# Designing a minibinder against an SMI1/KNR4 family protein

The site on this SMI1/KNR4 family protein from Chitinophagaceae mixes acidic side chains with hydrophobic patches and exposed backbone. A binder has to cover the greasy parts without leaving nearby carboxylates stripped of water and unpaired. All structures and changes in binding described here come from computation, not experiment.

Target sequence: MKKIILNGTDTTVRLERQAGVWPSQQQILDFETALGYPLPADYKEFLLTYNGGVCELKNIIKPVSGYLCDLFGLFDQSADPGIMPLKLPACDELTELWGQLPSNLLPVGAVDSGDMIAMRFYPAGVEIVIVDHEDDQLNSLVVADSFTAFLAGTVRENEP

Starting binder, 85 residues: SLRRRIDRFLRHLRDNGFAAARDPAAYEAFLAQIRSPKIRRIIAQGYWIFEMLVFRARRYPRRGISFDEALRRLRDDLFRRLARV

The predicted pose of the binder on its target:
């Protein structure tokens, strides 16, 4: 297991499984260009250092407490990391599962319950949201103001 | 009935294990029998998570859930959500 540390912050989240492959800086830039938004620096550090994996979100955020999740990584087509890849919100695969996602909503993880962990982009910054897969309107719960803050919340021993 | 079709598909997955999860033909044939868009979406979402869990566990068995546990979660999710349709 590997601890997730971002910009010197120990998130106390551990990767139960790491993808074991890493993107280049150019692959990240190409993804940002296709997405239409710059990725936050801490999230780019996550991709460059860890690039996705399986972690436990138990007792950190009520909608996802007690579940494992995949945090997505950026992979080329030849990789077979056993971790789901980042995909553009408009891609056919996500559209089939979720309907047409807003272009500013990037799925960054999937909870074993079926819920989506997503990053929402807006002019002032980003926020991390949980999208209830059973909600036909894709209503979301804002749970953090950064990817680091979202992961740092995973250390709390909380009631759901 | 819908319940019977789901139980048959889940039994197919249980009986064939990872080989069935790697072969989408049975899934696609099962889904083709379902006309309701809402029911199809529920099944598709559940199966997508099931696939994720199964393929994750093959590459990381130490903390991955078992195939039987993944199948149990799929079954519980499908029947819980479909009871409200």
């Amino acid at each position: 297991m590997k601890k997730i540390i971002l910009n010197g912050t120990d998130t106390t989240v551990r990767l139960e499984r790491q993808a074991g492959v890493w993107p280049s800086q150019q692959q990240i830039l190409d993804f940002e260009t296709a997405l239409g938004y710059p990725l936050p620096a801490d999230y780019k550090e996550f991709l460059l250092t860890y690039n996705g994996g399986v972690c436990e979100l138990k007792n950190i955020i009520k909608p996802v407490s007690g579940y494992l999740c995949d945090l997505f990584g950026l992979f080329d087509q030849s990789a077979d990391p056993g971790i789901m890849p980042l995909k553009l919100p408009a891609c056919d695969e996500l559209t089939e599962l979720w309907g047409q996602l807003p272009s500013n909503l990037l799925p960054v993880g999937a909870v074993d319950s079926g819920d989506m962990i997503a990053m929402r982009f807006y002019p002032a910054g980003v926020e991390i949201v949980i999208v209830d897969h059973e909600d036909d309107q894709l209503n979301s719960l804002v749970v953090a103001d950064s990817f680091t803050a979202f992961l740092a919340g995973t250390v709390r021993e909380n009631e759901p | 009935s819908l319940r019977r079709r789901i139980d048959r598909f889940l039994r197919h997955l249980r009986d064939n294990g990872f080989a069935a999860a790697r072969d989408p033909a049975a899934y696609e044939a099962f889904l083709a029998q379902i006309r309701s868009p809402k029911i199809r979406r529920i099944i598709a979402q559940g199966y997508w998570i099931f696939e994720m869990l199964v393929f994750r566990a093959r590459r990381y068995p130490r903390r991955g859930i078992s195939f039987d546990e993944a199948l149990r979660r799929l079954r519980d999710d499908l029947f819980r959500r479909l009871a409200r349709v």

The binder docks mainly through helix 4, helped by the following loop and helix 5. Each candidate is built from the best design so far, the current lead. Residues belong to the binder unless labelled as the target's.

## A44M, Y60F and R81M

A44 in helix 4 grazes target L97, loop residue Y60 rests on target E16, and R81 in helix 5 lies against target E134. Together, the replacements are a large predicted regression from the starting design, which stays the lead. No reliable pose emerges, so contacts cannot explain the loss.

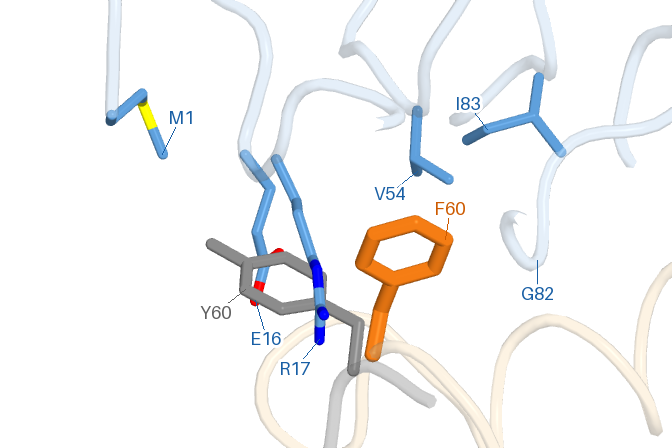
Y60F near target E16, R17 and V54, with the old side chain gray, the new one orange and target residues blue. In every panel, a dashed line is a polar contact in that particular model; some don't hold up in repeat predictions, and the text doesn't count them.

## F55M, R59L and R63Y

F55 has no stable contact, R59 hydrogen-bonds to the target D80 backbone and touches target P81 and G82, and R63 skims target M1, E56 and L68. Predicted binding after these replacements is stronger, and the candidate becomes the current lead.

Y63 settles against target M1, E16, V54 and L68, while L59 and, faintly, M55 meet target G82. R81 gains a salt bridge to target E134. An aromatic ring plausibly suits the partly hydrophobic patch at 63, though its contribution is not isolated.

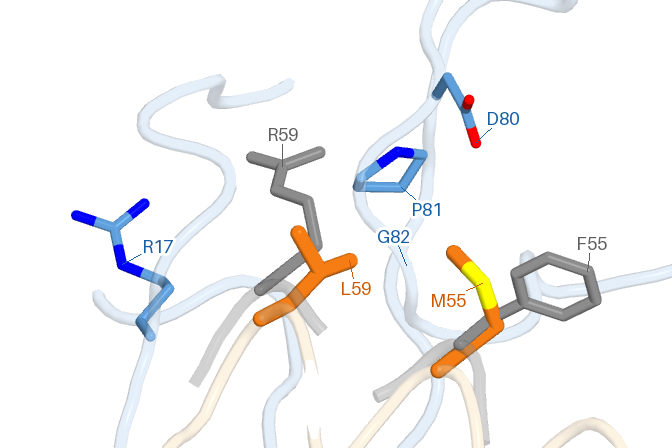
R59L and F55M beside target D80, P81 and G82.

## R56F, Y60F and R81F

R56 forms salt bridges with target D70 and D112, Y60 lines the target's E16–Q18 loop and bonds to its P81 backbone, and R81 pairs with target E134. The prediction places this candidate far below the current lead. It has no trustworthy pose, but removing two arginines that face carboxylates is a likely cause.

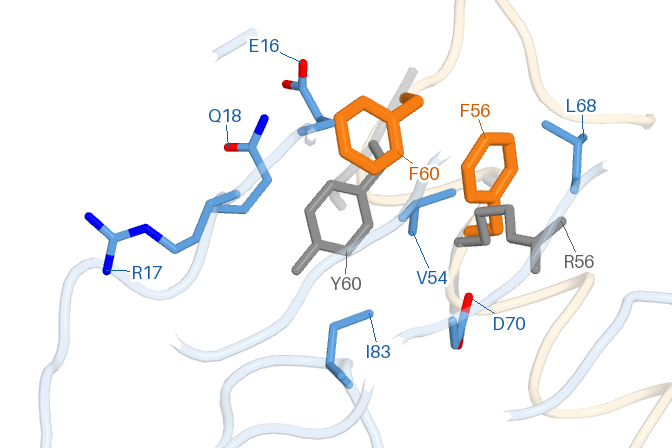
Y60F and R56F overlaid on the earlier pose, near target E16, V54 and D70.

## Y60F and R81D

Y60 again gives up the hydroxyl from its loop contact, and R81 its pairing with target E134. The computed call is that binding is sharply down. F60 keeps most of the packing but loses the backbone hydrogen bond, and D81 puts a negative charge beside target E134. Either change could contribute.

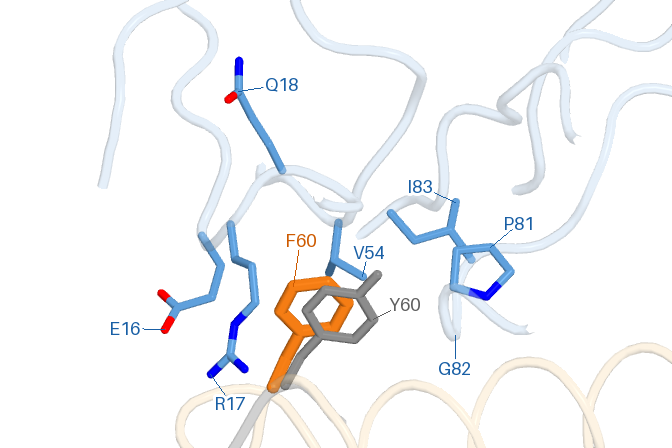
Y60F among target E16, R17, V54 and P81.

## M55W, L59N and R81H

M55 and L59 sit at target G82, and R81 at target E134. This variant is predicted to be a much weaker binder than the current lead.

W55 spreads over target G82 to P85, N59 makes a backbone hydrogen bond with target Q18, and H81 hydrogen-bonds to target E134. The new contacts may not repay the salt bridges lost at R81 and between K38 and target D136.

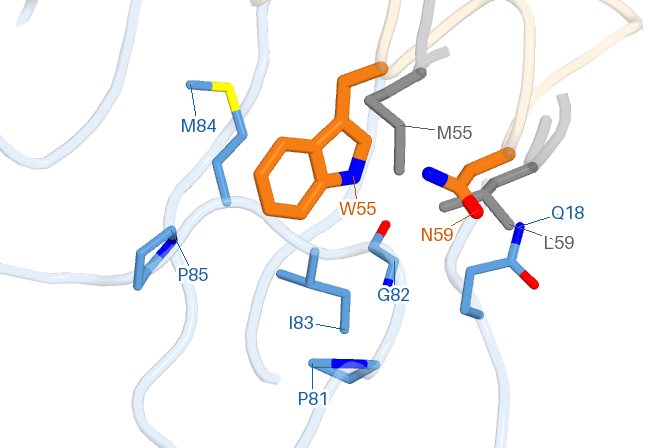
M55W and L59N near target Q18 and G82 to P85.

## I49S, R56D and R62N

I49 covers target S113 and G114, R56 bridges target D70 and D112, and R62 touches target M1. These replacements are predicted to weaken binding greatly. S49 bonds to the target D112 backbone, N62 loses contact, and D56 faces target D70. Turning attraction into repulsion at 56 is the likeliest cost.

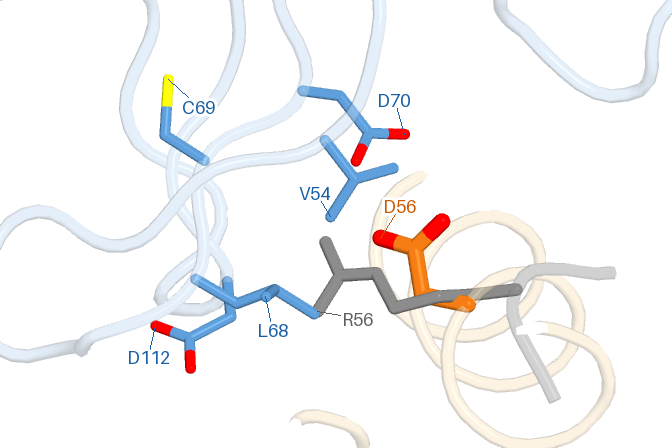
R56D beside target V54, D70 and D112.

## Q45L and R80Y

Q45 in helix 4 hydrogen-bonds to the backbone of target L97 and H133, and R80 pairs with target E134. The candidate is a predicted regression from the current lead. L45 still touches both neighbours but cannot hydrogen-bond through its side chain, and Y80 loses contact. Both remove polar interactions, which probably explains the drop.

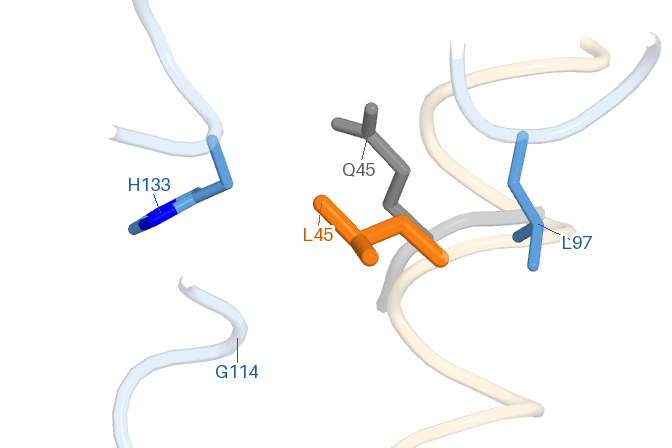
Q45L between target L97 and H133.

## M52R and D77Y

M52 in helix 4 lies against target D70 and D112, while D77 in helix 5 sits near the like charge of target E134. Modelled binding is stronger, and this candidate becomes the current lead.

R52 forms salt bridges with both aspartates, bonds to the backbone of target A110 and V111, and packs against target M84. Y77 hydrogen-bonds to target H133. The pair appears to fix two mismatches: a nonpolar side chain against acids, and one acid near another.

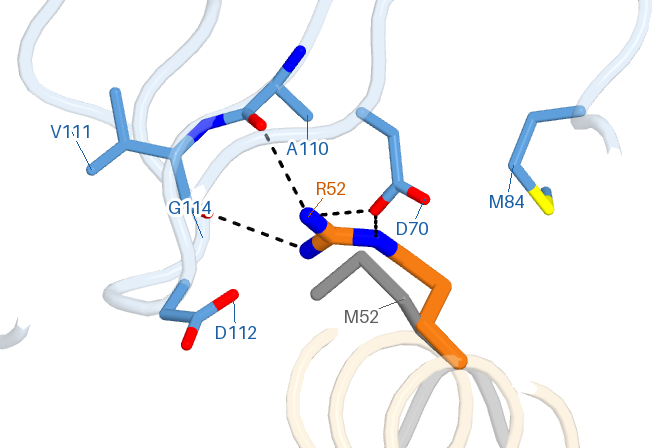
M52R among target D70, M84, A110, V111 and D112.

## Y63F and R80Y

Y63 rests on target E16, V54 and L68, and R80 pairs with target E134. The prediction puts this candidate about level with the current lead, which stays.

F63 keeps those contacts, and Y80 only brushes target E134. The hydroxyl at 63 and the salt bridge at 80 both seem dispensable, which points to Q45L in the earlier loss, although the lead differed then.

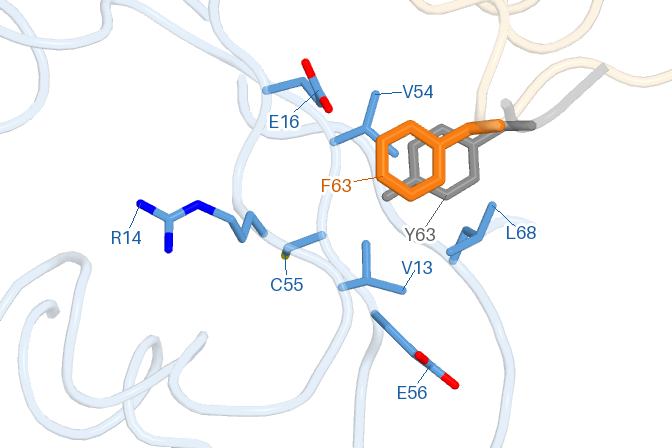
Y63F against target E16, V54 and L68.

## L59M and Y60W

L59 contacts target Q18 and G82, while Y60 covers target E16 to Q18 and V54 and bonds to the target G82 backbone. The computed call is that binding is roughly flat, so the lead stays. M59 makes only light contact, and W60 keeps most of the packing without the hydrogen bond. This edge seems tolerant.

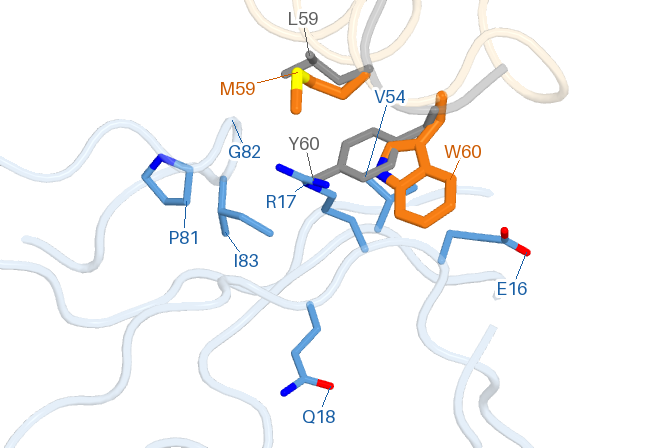
Y60W and L59M near target E16, R17, V54 and G82.

## R52K, Y63M and R81L

R52 engages target D70, D112 and nearby backbone, Y63 covers target V54 and L68, and R81 pairs with target E134. This variant is predicted to be by far the weaker binder.

K52 keeps only target M84, M63 loses target L68, and L81 cannot form a salt bridge. Charge alone may be insufficient at 52, since lysine lacks arginine's reach and broad array of hydrogen-bond donors.

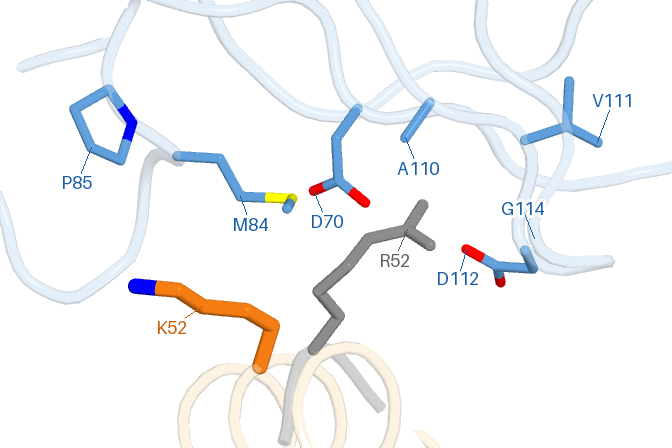
R52K near target D70, M84 and D112.

## W48M, L59R and Y60R

W48 in helix 4 nestles among target F72, M84, L97, W98 and A110, while L59 and Y60 meet target Q18 and G82. The replacements are predicted to leave binding about unchanged, and the lead stays.

M48 retains only target L97, R59 bonds to the target G82 backbone, and R60 makes little contact. The contacts do not explain why so much lost packing is tolerated.

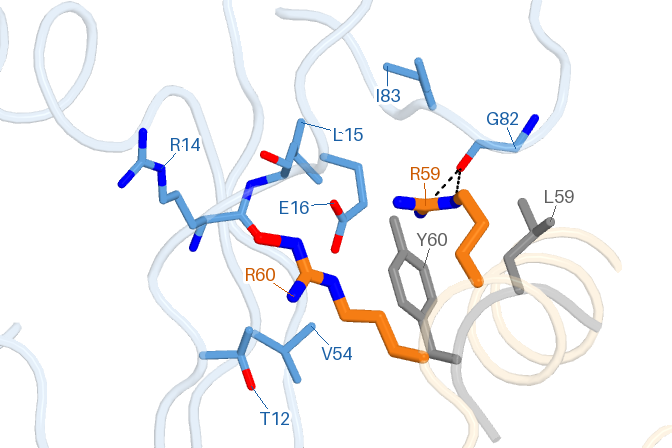
Y60R and L59R near target E16, V54 and G82.

## Y27R, Q45L and R52A

Y27 in helix 3 grazes target E96, Q45 bonds to target backbone, and R52 pairs with target D70 and D112. The result is a predicted regression from the current lead. R27 has no stable contact, L45 offers only packing, and A52 touches just target M84. The polar bonds lost at 45 and 52 probably outweigh a new salt bridge from R22 to target D80.

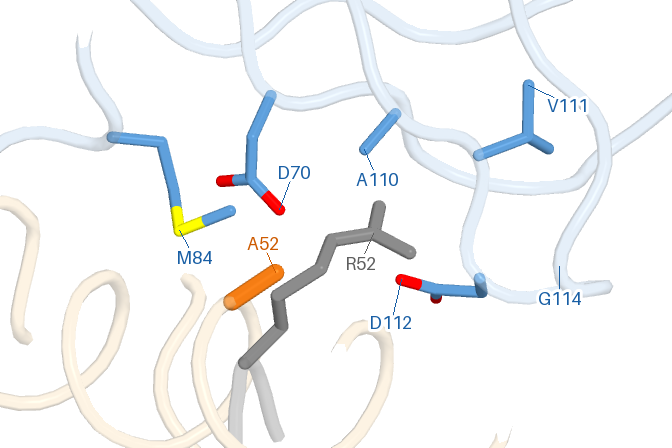
R52A near target D70, M84 and D112.

## R41N, R56Q and Y77D

R41 leans on target L97, R56 bridges target D70 and D112, and Y77 bonds to target H133. Predicted binding after these replacements is much weaker.

N41 bonds to the target E96 backbone, Q56 keeps only a hydrogen bond to target D70, and D77 restores the like charge near target E134. R52 also loses its bridge to target D112, suggesting that the two arginines work together.

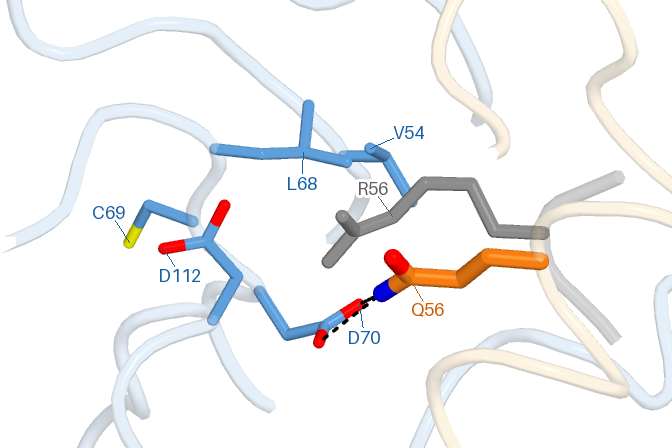
R56Q beside target D70 and D112.

## Y60R and Y77D

Y60 lines the target's E16–Q18 loop, and Y77 bonds to target H133. The prediction places this candidate below the current lead. R60 touches only target E16, while D77 loses the hydrogen bond and sits near target E134. Since Y60R was tolerated earlier, the acid is the likelier cause.

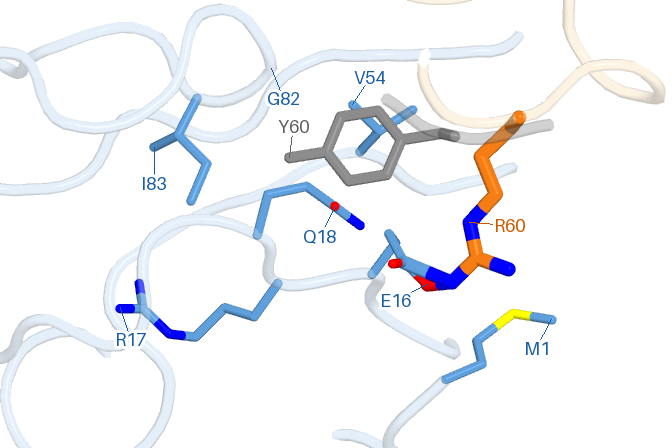
Y60R near target E16, R17 and Q18.

## Y27Q and Y60R

Y27 skims target E96, and Y60 lies along target E16 to Q18 and V54. The computed call is that binding is about flat, and the lead stays. Q27 has no stable contact, and R60 shifts to target V54 and I83. This further implicates Y77D in the previous loss.

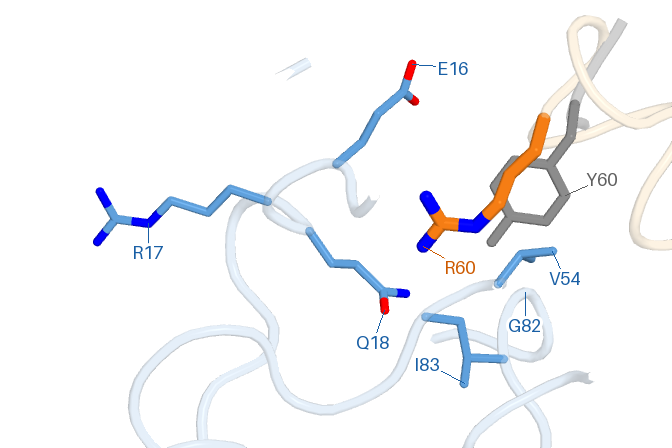
Y60R near target E16, V54 and I83.

## K38Y, R52L and R80L

K38 pairs with target D136, R52 with target D70 and D112, and R80 with target E134. This variant is predicted to be a much weaker binder. Y38 and L80 lose contact, and L52 lies against target D70 and M84. The bridges at 38 and 80 have each been lost before without a clear penalty, so R52L is the main suspect.

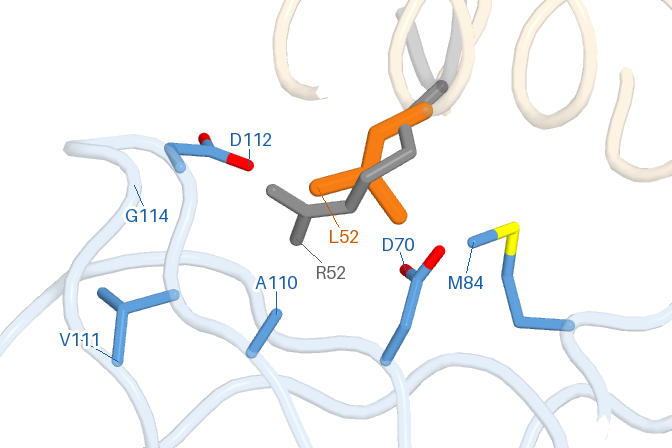
R52L near target D70, M84 and D112.

## The final design

The best design carries F55M, R59L and R63Y, followed by M52R and D77Y. It is predicted to bind far better than the start, with a confidently modelled interface.

Final sequence: SLRRRIDRFLRHLRDNGFAAARDPAAYEAFLAQIRSPKIRRIIAQGYWIFERLVMRARLYPRYGISFDEALRRLRDYLFRRLARV

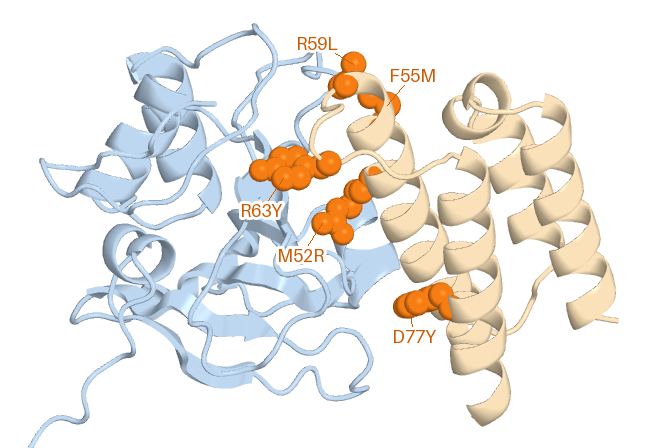
The final complex, with the target pale blue, the binder pale orange and side chains that differ from the start as orange spheres.

## What this target wants

The predictions favor arginines at 52 and 56 against target D70 and D112, and another at 81 against target E134. Every candidate that removes one of these fares worse, though always alongside other replacements. They also favor glutamine at 45 for bonding to target backbone, an aromatic ring at 63 over target V54 and L68, and tyrosine over aspartate at 77.

Positions 27, 59, 60 and 80 look more forgiving, and 48 accepts methionine in one combination. Y60F appears only alongside a replacement of R81, so its own effect is unresolved. The changes to avoid are acids facing the target's carboxylates and neutral residues in place of the key arginines, and even lysine looks a poor substitute at 52.